Tuning a nanobody against a Bacillus metallophosphoesterase

The target is a metallophosphoesterase from Bacillus sp. MUM 116, possibly just one domain of it. Its binding site combines a group of strands, a loop and an adjoining helical patch. The binder is a 126-residue nanobody. Every structure and binding outcome here is computed, not measured.

Target sequence: MMIDPNQIFEQSKDVIVSNMGQEKVMLSIANGRYYNLGELGGDIWELLCEPKTINQLISELLEVYDVDRVQCEQQVSTFLRHLFEEQLIKFS

Starting binder: EVQLVESGGGLVQAGDSLRLSCTASGRLSSRAIAAWFRQAPGKEREFVSVIVVATGVSDYADSVRGRFSISADSAKNTVYLQMNSLKPEDTAVYYCAVLEIRPNKFGTRFSDFEHWGQGTQVTVSS

In silico complex, binder last:
Amino acid sequence: MMIDPNQIFEQSKDVIVSNMGQEKVMLSIANGRYYNLGELGGDIWELLCEPKTINQLISELLEVYDVDRVQCEQQVSTFLRHLFEEQLIKFS
Amino acid sequence: EVQLVESGGGLVQAGDSLRLSCTASGRLSSRAIAAWFRQAPGKEREFVSVIVVATGVSDYADSVRGRFSISADSAKNTVYLQMNSLKPEDTAVYYCAVLEIRPNKFGTRFSDFEHWGQGTQVTVSS
Repeated sequence: MMIDPNQIFEQSKDVIVSNMGQEKVMLSIANGRYYNLGELGGDIWELLCEPKTINQLISELLEVYDVDRVQCEQQVSTFLRHLFEEQLIKFS
Repeated sequence: EVQLVESGGGLVQAGDSLRLSCTASGRLSSRAIAAWFRQAPGKEREFVSVIVVATGVSDYADSVRGRFSISADSAKNTVYLQMNSLKPEDTAVYYCAVLEIRPNKFGTRFSDFEHWGQGTQVTVSS
């Protein structure tokens, strides 16, 4: 899936977040599910406390993680797709 | 293996309060999610409330929001459901359930809880 580089994403308001050590765990009553975002997914979620584009997310993550840019782009794209499909994030 | 026993159900009048308890036979994990479900005669089991045991973060079905309160006491291995302003439509068998939050799980259904109690009957007469 190609993500529009100008698309701004933001957190959905209908989820409950619990911090479990370095992991974020989310509860969605609407979906009837829980999600363990893990550490990377939790960091992406935290960055989306302010609406952001995918390129903004990648740039901020590369400041913290010592990883290849292409690898980071692929992981962020995949995770944003999962969050969007589950309605945990939305278009701004 | 964790076994769960509910208690505190009974017959009450509309407007009354009840407090349900769910006691685990073993130690509740610091990574546990606990929940209450209910099943009225002829209906599907439905979600009532959920709590992350370690943090106390909780949520409720809309039908009980503002009337019910979930809590956990890790020292007593017990999860509680305080039910206020009870209505006849709250009549059901109430079940507690527990699961352990696991890594690499994205979108696990609440109905897939690992451990379930036997249930306790709550009957609210008008």

Numbering runs sequentially along each chain, without an antibody scheme. Changes always refer to the binder, and each candidate is built from, and compared with, the best design so far.

How does p.Thr55Asn affect affinity for the target? It has no discernible predicted effect. In CDR2, threonine and asparagine both hydrogen-bond to target Ser18, so either small polar side chain seems adequate. The starting design stays.

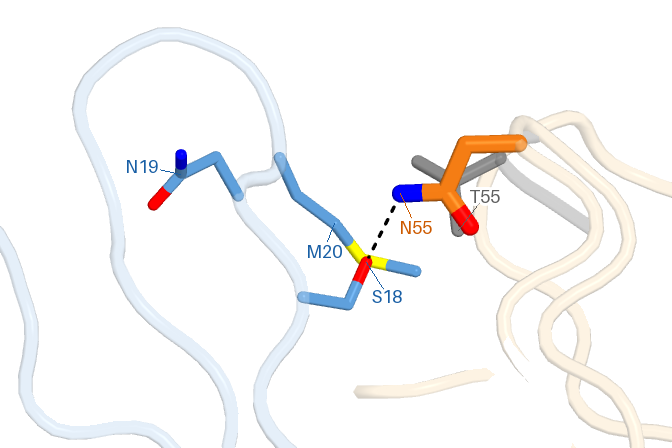
The p.Thr55Asn change near target Ser18, Asn19 and Met20, with the old side chain gray, the new one orange and the target blue. Each close-up shows one of several predicted models, with close polar atoms joined by dashes; the description keeps to bonds found in a majority of the models.

How would p.Asp59Glu/p.Leu99Ile/p.Thr108Leu/p.Phe110Gln alter the interaction? It is predicted to weaken it greatly. Originally, CDR2's Asp59 rests against target Ile16 and Ile29, while the three CDR3 residues all touch target Tyr34, with Phe110 also covering target Leu27, Ile29, Gly32 and Arg33. The candidate cannot be placed reliably, so its contacts are unknown. Losing the aromatic ring is a plausible but unisolated cause, and the set is dropped.

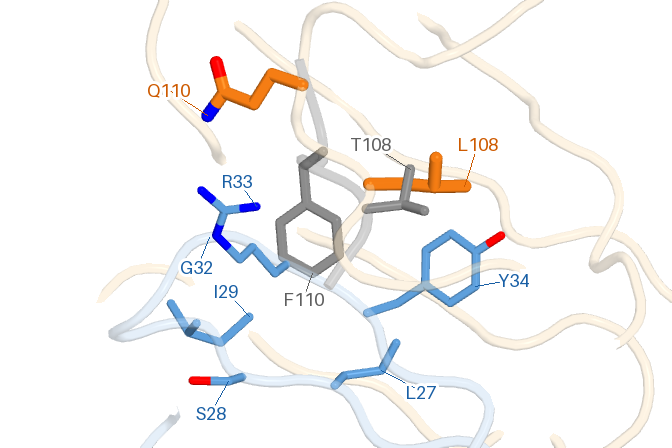
The p.Phe110Gln and p.Thr108Leu changes, laid onto the earlier pose, beside target Leu27, Ile29 and Gly32 to Tyr34.

Might p.Pro103Asn make this a weaker binder? Not weaker, just about equivalent in the prediction. The CDR3 proline only grazes target Asn36, whereas asparagine hydrogen-bonds to it. However, backbone bonds from binder Lys105 to target Asn36 and binder Gly107 to target Tyr34 disappear, perhaps cancelling the gain. Proline stays.

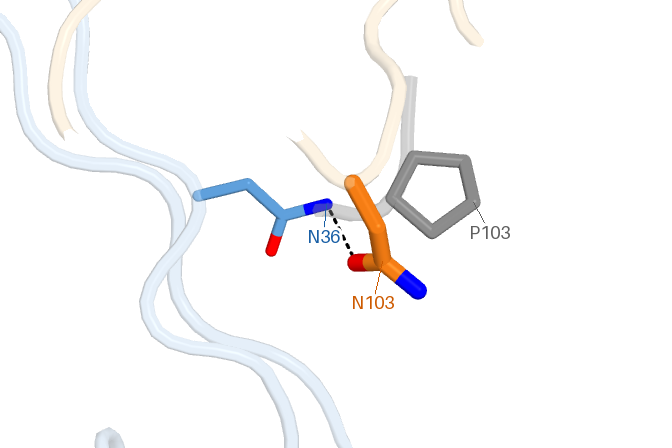
The p.Pro103Asn change beside target Asn36.

Does p.Pro103Phe help or hurt? Neither, as modelled. The ring reaches target Leu37 and Gly38, but binder Phe106 loses touch with target Tyr35 and Leu37. This position seems to trade one contact for another, and proline again stays.

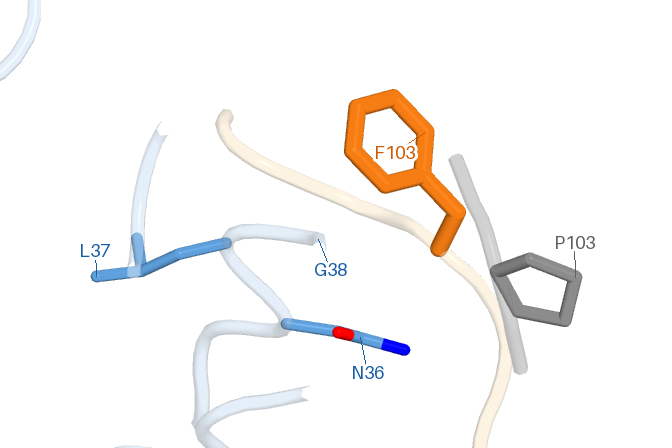
The p.Pro103Phe change with target Asn36, Leu37 and Gly38.

Does p.Ser30Tyr raise, lower or preserve binding? It is expected to preserve it. Serine and tyrosine alike merely brush target Met20 from CDR1, so the larger side chain apparently finds nothing to grip. It is not kept.

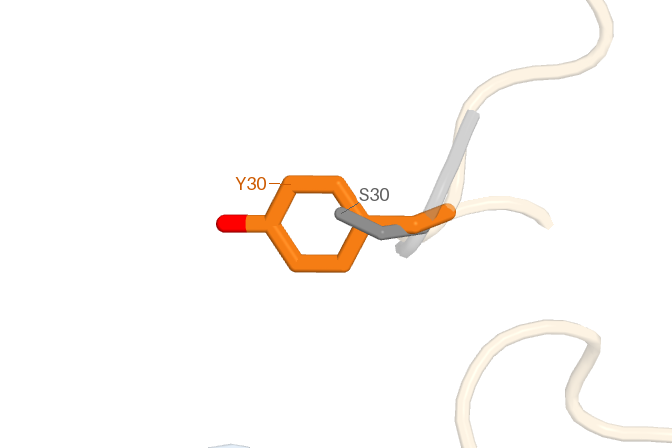
The p.Ser30Tyr change, with no target residue near enough to draw.

What effect does p.Asp59Gly have on affinity? Predicted affinity increases. Aspartate lies against target Ile16 and Ile29, which glycine hardly reaches. Removing a charge from beside these nonpolar residues may help, although the contacts themselves show no gain. This candidate becomes the best design so far.

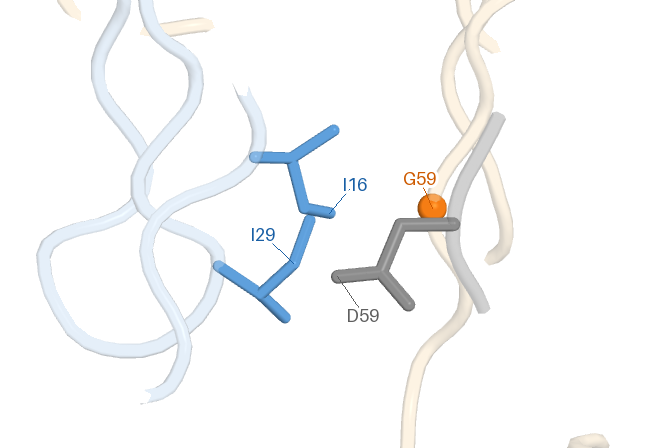
The p.Asp59Gly change beside target Ile16 and Ile29.

How would p.Val52His/p.Leu99Val/p.Ile101Val/p.Phe110Asn change the interaction? It would weaken it, by prediction. The binder shifts its pose. In CDR2, His52 gains a hydrogen bond to target Ser18 but gives up target Leu27, while both new CDR3 valines still touch target Tyr34. Asn110 meets only target Tyr35, abandoning phenylalanine's broad footprint and backbone bond to target Gly32. That loss may matter, but cannot be separated from the rest. None is kept.

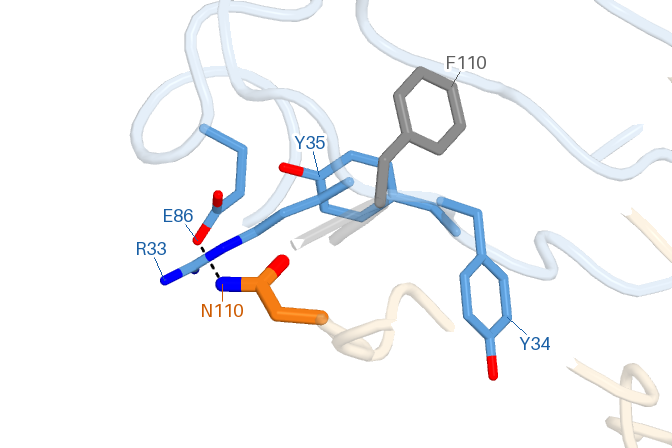
The p.Phe110Asn change, with the old binder laid onto the new pose, near target Arg33, Tyr34, Tyr35 and Glu86.

Could p.Ile33Phe/p.Ile101Leu/p.Arg102Met/p.Lys105Leu make this a weaker binder? Yes, a far weaker one in the model. In CDR1, Phe33 spreads beyond target Tyr34 onto Met20, Val25 and Leu27, while binder Val52 loses target Ser18 and Leu27. In CDR3, positions 101 and 102 lose target Tyr34, though 102 and 105 keep their backbone bonds to target Asn36. The ring may crowd its neighbors, but the blame is unresolved, and the set is discarded.

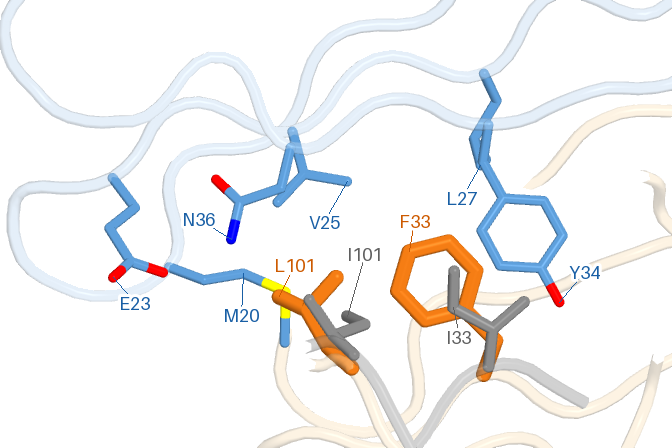
The p.Ile101Leu and p.Ile33Phe changes among target Met20, Glu23, Val25, Leu27, Tyr34 and Asn36.

Does p.Leu99Asp help or hurt? It helps predicted binding. Leucine simply leans on target Tyr34, whereas aspartate hydrogen-bonds to it, and a backbone bond to that tyrosine appears at binder Glu100 as the one from Arg102 goes. A short acceptor plausibly suits the tyrosine's hydroxyl. The best design so far now carries Gly59 and Asp99.

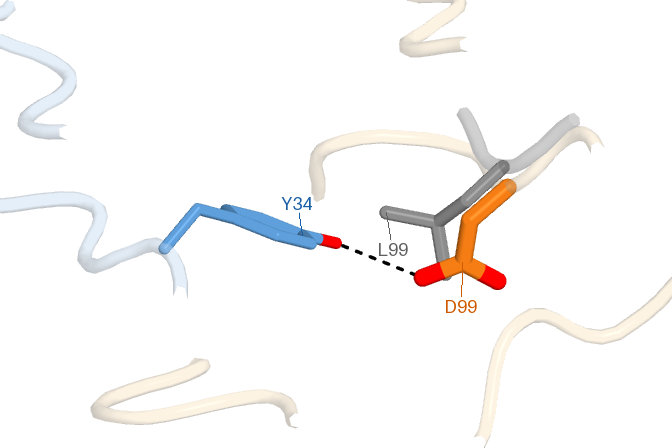
The p.Leu99Asp change beside target Tyr34.

Does p.Ala54Glu/p.Gly59Asp/p.Gly107Met/p.Arg109Ala raise, lower or preserve binding? It raises it in the prediction. In CDR2, Glu54 reaches target Met20, where alanine has no steady contact, and Asp59 returns to target Ile16 and Ile29. In CDR3, Met107 replaces glycine's backbone bonds to target Arg33 and Tyr34 with packing against target Arg33, Tyr35 and Glu86. Ala109 removes a positive charge from beside target Arg33. Added packing and reduced repulsion are plausible reasons, though no single change earns the credit. All four carry forward, so glycine at 59 is evidently not essential.

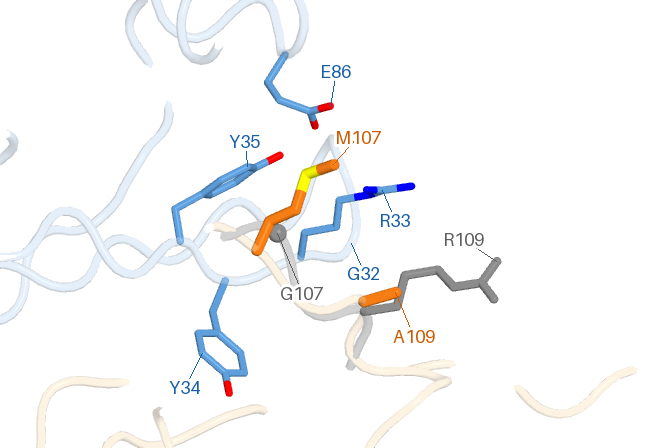
The p.Gly107Met and p.Arg109Ala changes near target Gly32 to Tyr35 and Glu86.

What does p.Ile33Leu/p.Glu100Val/p.Phe106Leu/p.Phe110Ile do to affinity? Computed affinity decreases. Leu33 still touches target Tyr34, but Val100 loses the backbone bond to it. Where Phe106 nestles among target Tyr35, Phe79, His82 and Leu83, leucine packs only against His82. Ile110 lets go of target Ser28, Ile29 and Tyr34. These smaller side chains probably cover less than the rings do, and the set is dropped.

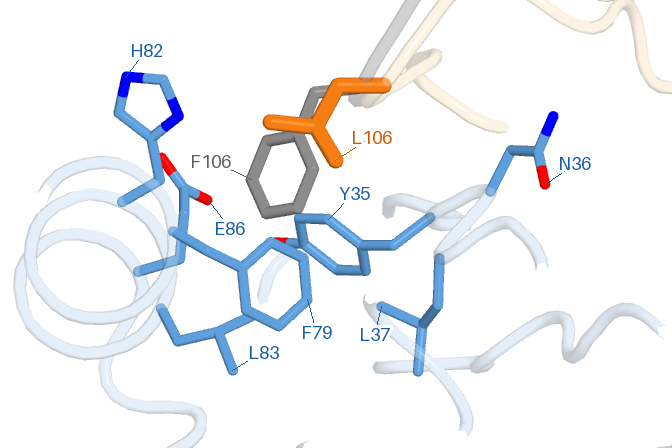
The p.Phe106Leu change near target Tyr35, Leu37, Phe79, His82 and Leu83.

How would p.Ser30His/p.Ile33Pro/p.Val57Leu/p.Phe110Leu affect the interaction? It is expected to weaken it sharply. His30 remains peripheral, Pro33 still meets target Tyr34, and CDR2's Leu57 extends beyond target Ser18 to Ile16, Val17 and Leu27. However, Leu110 loses target Ser28 and Ile29, and binder Glu100 loses its bond to target Tyr34. Proline might also strain CDR1, but the contacts single out no cause. None is kept.

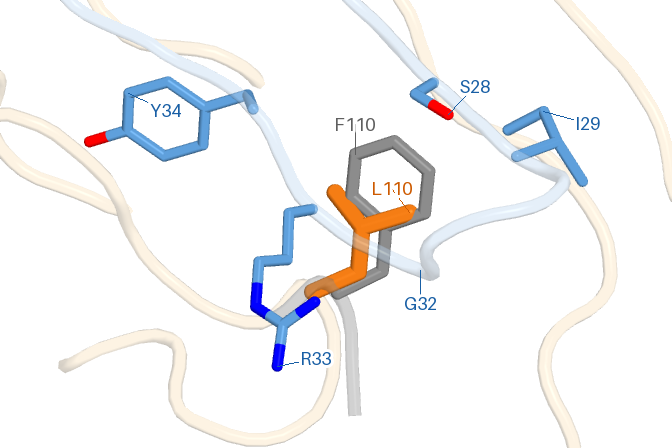
The p.Phe110Leu change beside target Ser28, Ile29 and Gly32 to Tyr34.

Would p.Glu100Thr make this a weaker binder? No, the two are predicted to be about equal. This CDR3 position bonds to target Tyr34 through its backbone, which threonine does just as glutamate does. Glutamate stays.

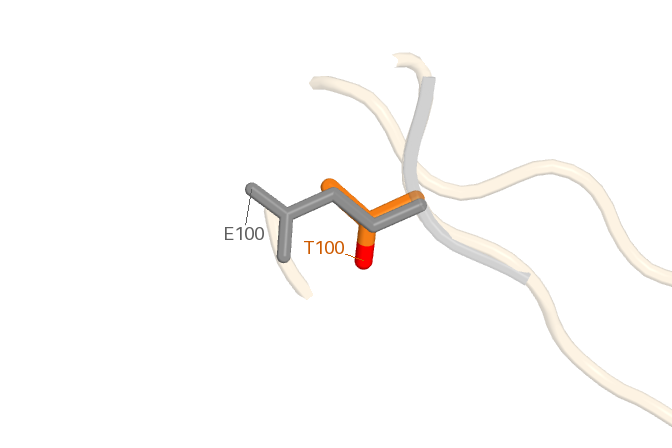
The p.Glu100Thr change, with no target residue close enough to show.

Does p.Asp99Tyr help or hurt? It hurts badly in the model. Tyrosine still rests on target Tyr34, but aspartate's hydrogen bond vanishes, along with the backbone bond from binder Glu100. As with leucine, nonpolar contact seems a poor substitute for that polar arrangement. Aspartate stays.

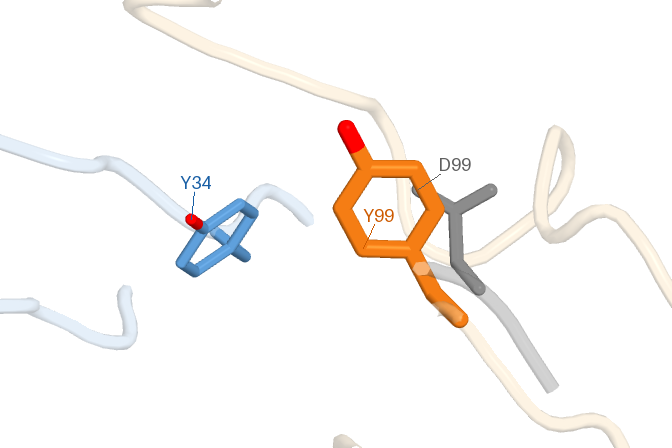
The p.Asp99Tyr change beside target Tyr34.

Does p.Phe106Glu raise, lower or preserve binding? It lowers predicted binding. The backbone bond to target Asn36 survives, but the packing against target Tyr35, Phe79, His82 and Leu83 is gone. This largely nonpolar pocket appears to favor a ring over a carboxylate, and phenylalanine stays.

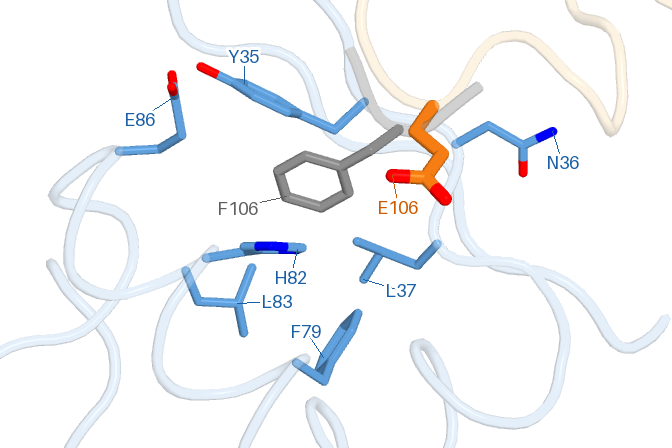
The p.Phe106Glu change near target Tyr35, Asn36, Phe79, His82 and Leu83.

How does p.Ile33Tyr affect affinity? Predicted affinity falls steeply. Isoleucine touches only target Tyr34, while tyrosine adds target Val25 and Leu27 and hydrogen-bonds to the backbone of target Met26. Yet binder Val52 loses target Ser18 and Leu27, just as it does in the Phe33 candidate. A bulky ring here may displace CDR2 despite its own extra contacts. Isoleucine stays.

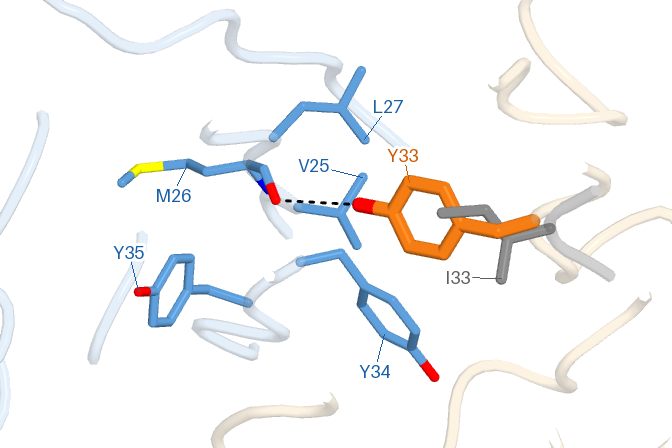
The p.Ile33Tyr change among target Val25, Met26, Leu27, Tyr34 and Tyr35.

How would p.Ile33Met/p.Asp99Glu/p.Glu100Pro/p.Phe106Ser change the interaction? It would weaken it, as computed. Met33 adds contact with target Leu27, but neither Glu99 nor Pro100 keeps its predecessor's hydrogen bond to target Tyr34. Ser106 holds the backbone bond to target Asn36 while leaving the pocket empty. Any of these losses could contribute, and the set is discarded.

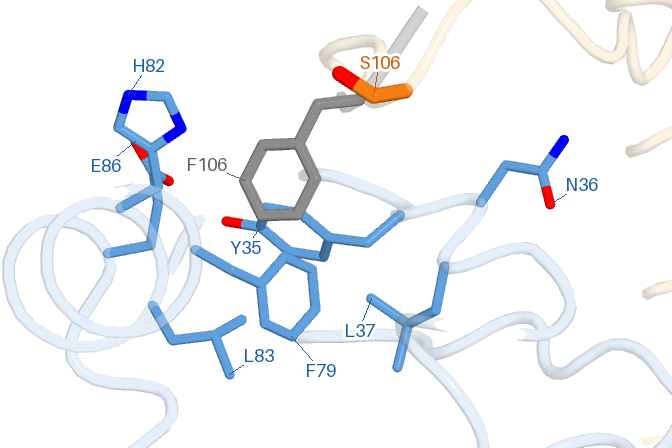
The p.Phe106Ser change near target Tyr35, Asn36, Phe79, His82 and Leu83.

Might p.Val57Thr make this a weaker binder? Not weaker, just comparable in the prediction. Threonine, shaped much like valine, keeps the contact with target Ser18 and adds a hydrogen bond, while binder Val52 loses target Leu27. An exposed bond may gain little over bonding to water. Valine stays.

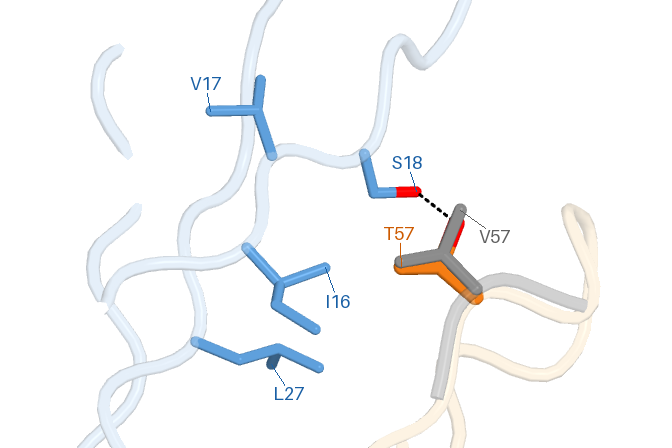
The p.Val57Thr change near target Ile16, Val17, Ser18 and Leu27.

Does p.Phe113Trp help or hurt? It hurts modelled binding. Both rings touch target Tyr34 from CDR3, but with tryptophan, binder Asp99 no longer packs against that tyrosine, Val52 loses target Leu27 and Phe110 loses target Ser28. The larger ring may nudge its neighbors aside. Phenylalanine stays.

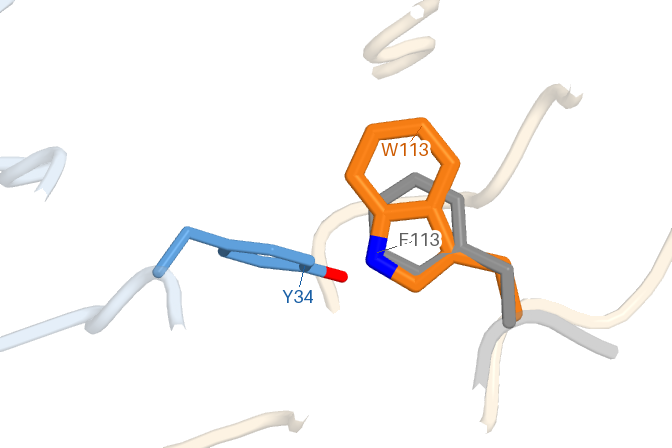
The p.Phe113Trp change beside target Tyr34.

The best design overall is the starting binder with p.Ala54Glu/p.Leu99Asp/p.Gly107Met/p.Arg109Ala, position 59 having returned to aspartate. It is predicted to bind far better than the start, with a confidently modelled interface.

Final binder: EVQLVESGGGLVQAGDSLRLSCTASGRLSSRAIAAWFRQAPGKEREFVSVIVVETGVSDYADSVRGRFSISADSAKNTVYLQMNSLKPEDTAVYYCAVDEIRPNKFMTAFSDFEHWGQGTQVTVSS

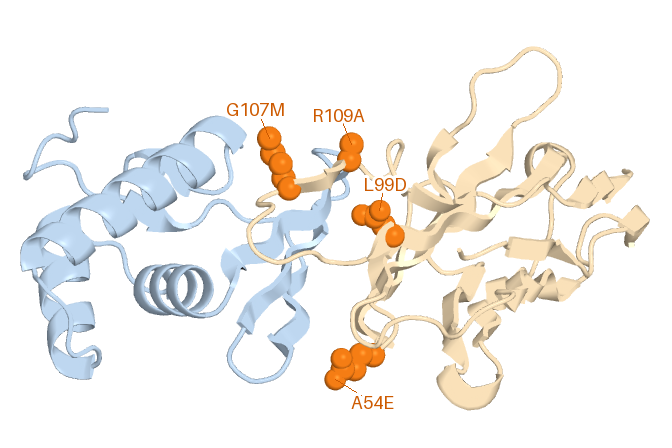
The whole final complex, with the target pale blue, the binder pale orange and side chains that differ from the start as orange spheres.

The predictions favor a binder built around target Tyr34, with a short hydrogen-bond acceptor at Asp99 and close packing from Ile33, Ile101, Thr108, Phe110 and Phe113. CDR3 also runs backbone bonds to target Gly32, Tyr34 and Asn36. Binder Phe106 supplies the ring favored by the pocket of target Tyr35, Phe79, His82 and Leu83. A ring at 110 also seems preferred, since every candidate replacing it fares worse, though always alongside other changes.

Around this core, the favored design has compact nonpolar residues at 50 and 52 against target Leu27, a small polar residue at 55 for target Ser18, and a salt bridge from Arg31 to target Glu23. A long nonpolar side chain at 107 and no positive charge at 109 appear to suit the area around target Arg33, although both come as part of a set. Binder positions 30, 55, 57, 100 and 103 tolerate the single changes tried. The predictions argue against an aromatic ring at 33, tyrosine at 99, tryptophan at 113, and a charged or smaller side chain at 106.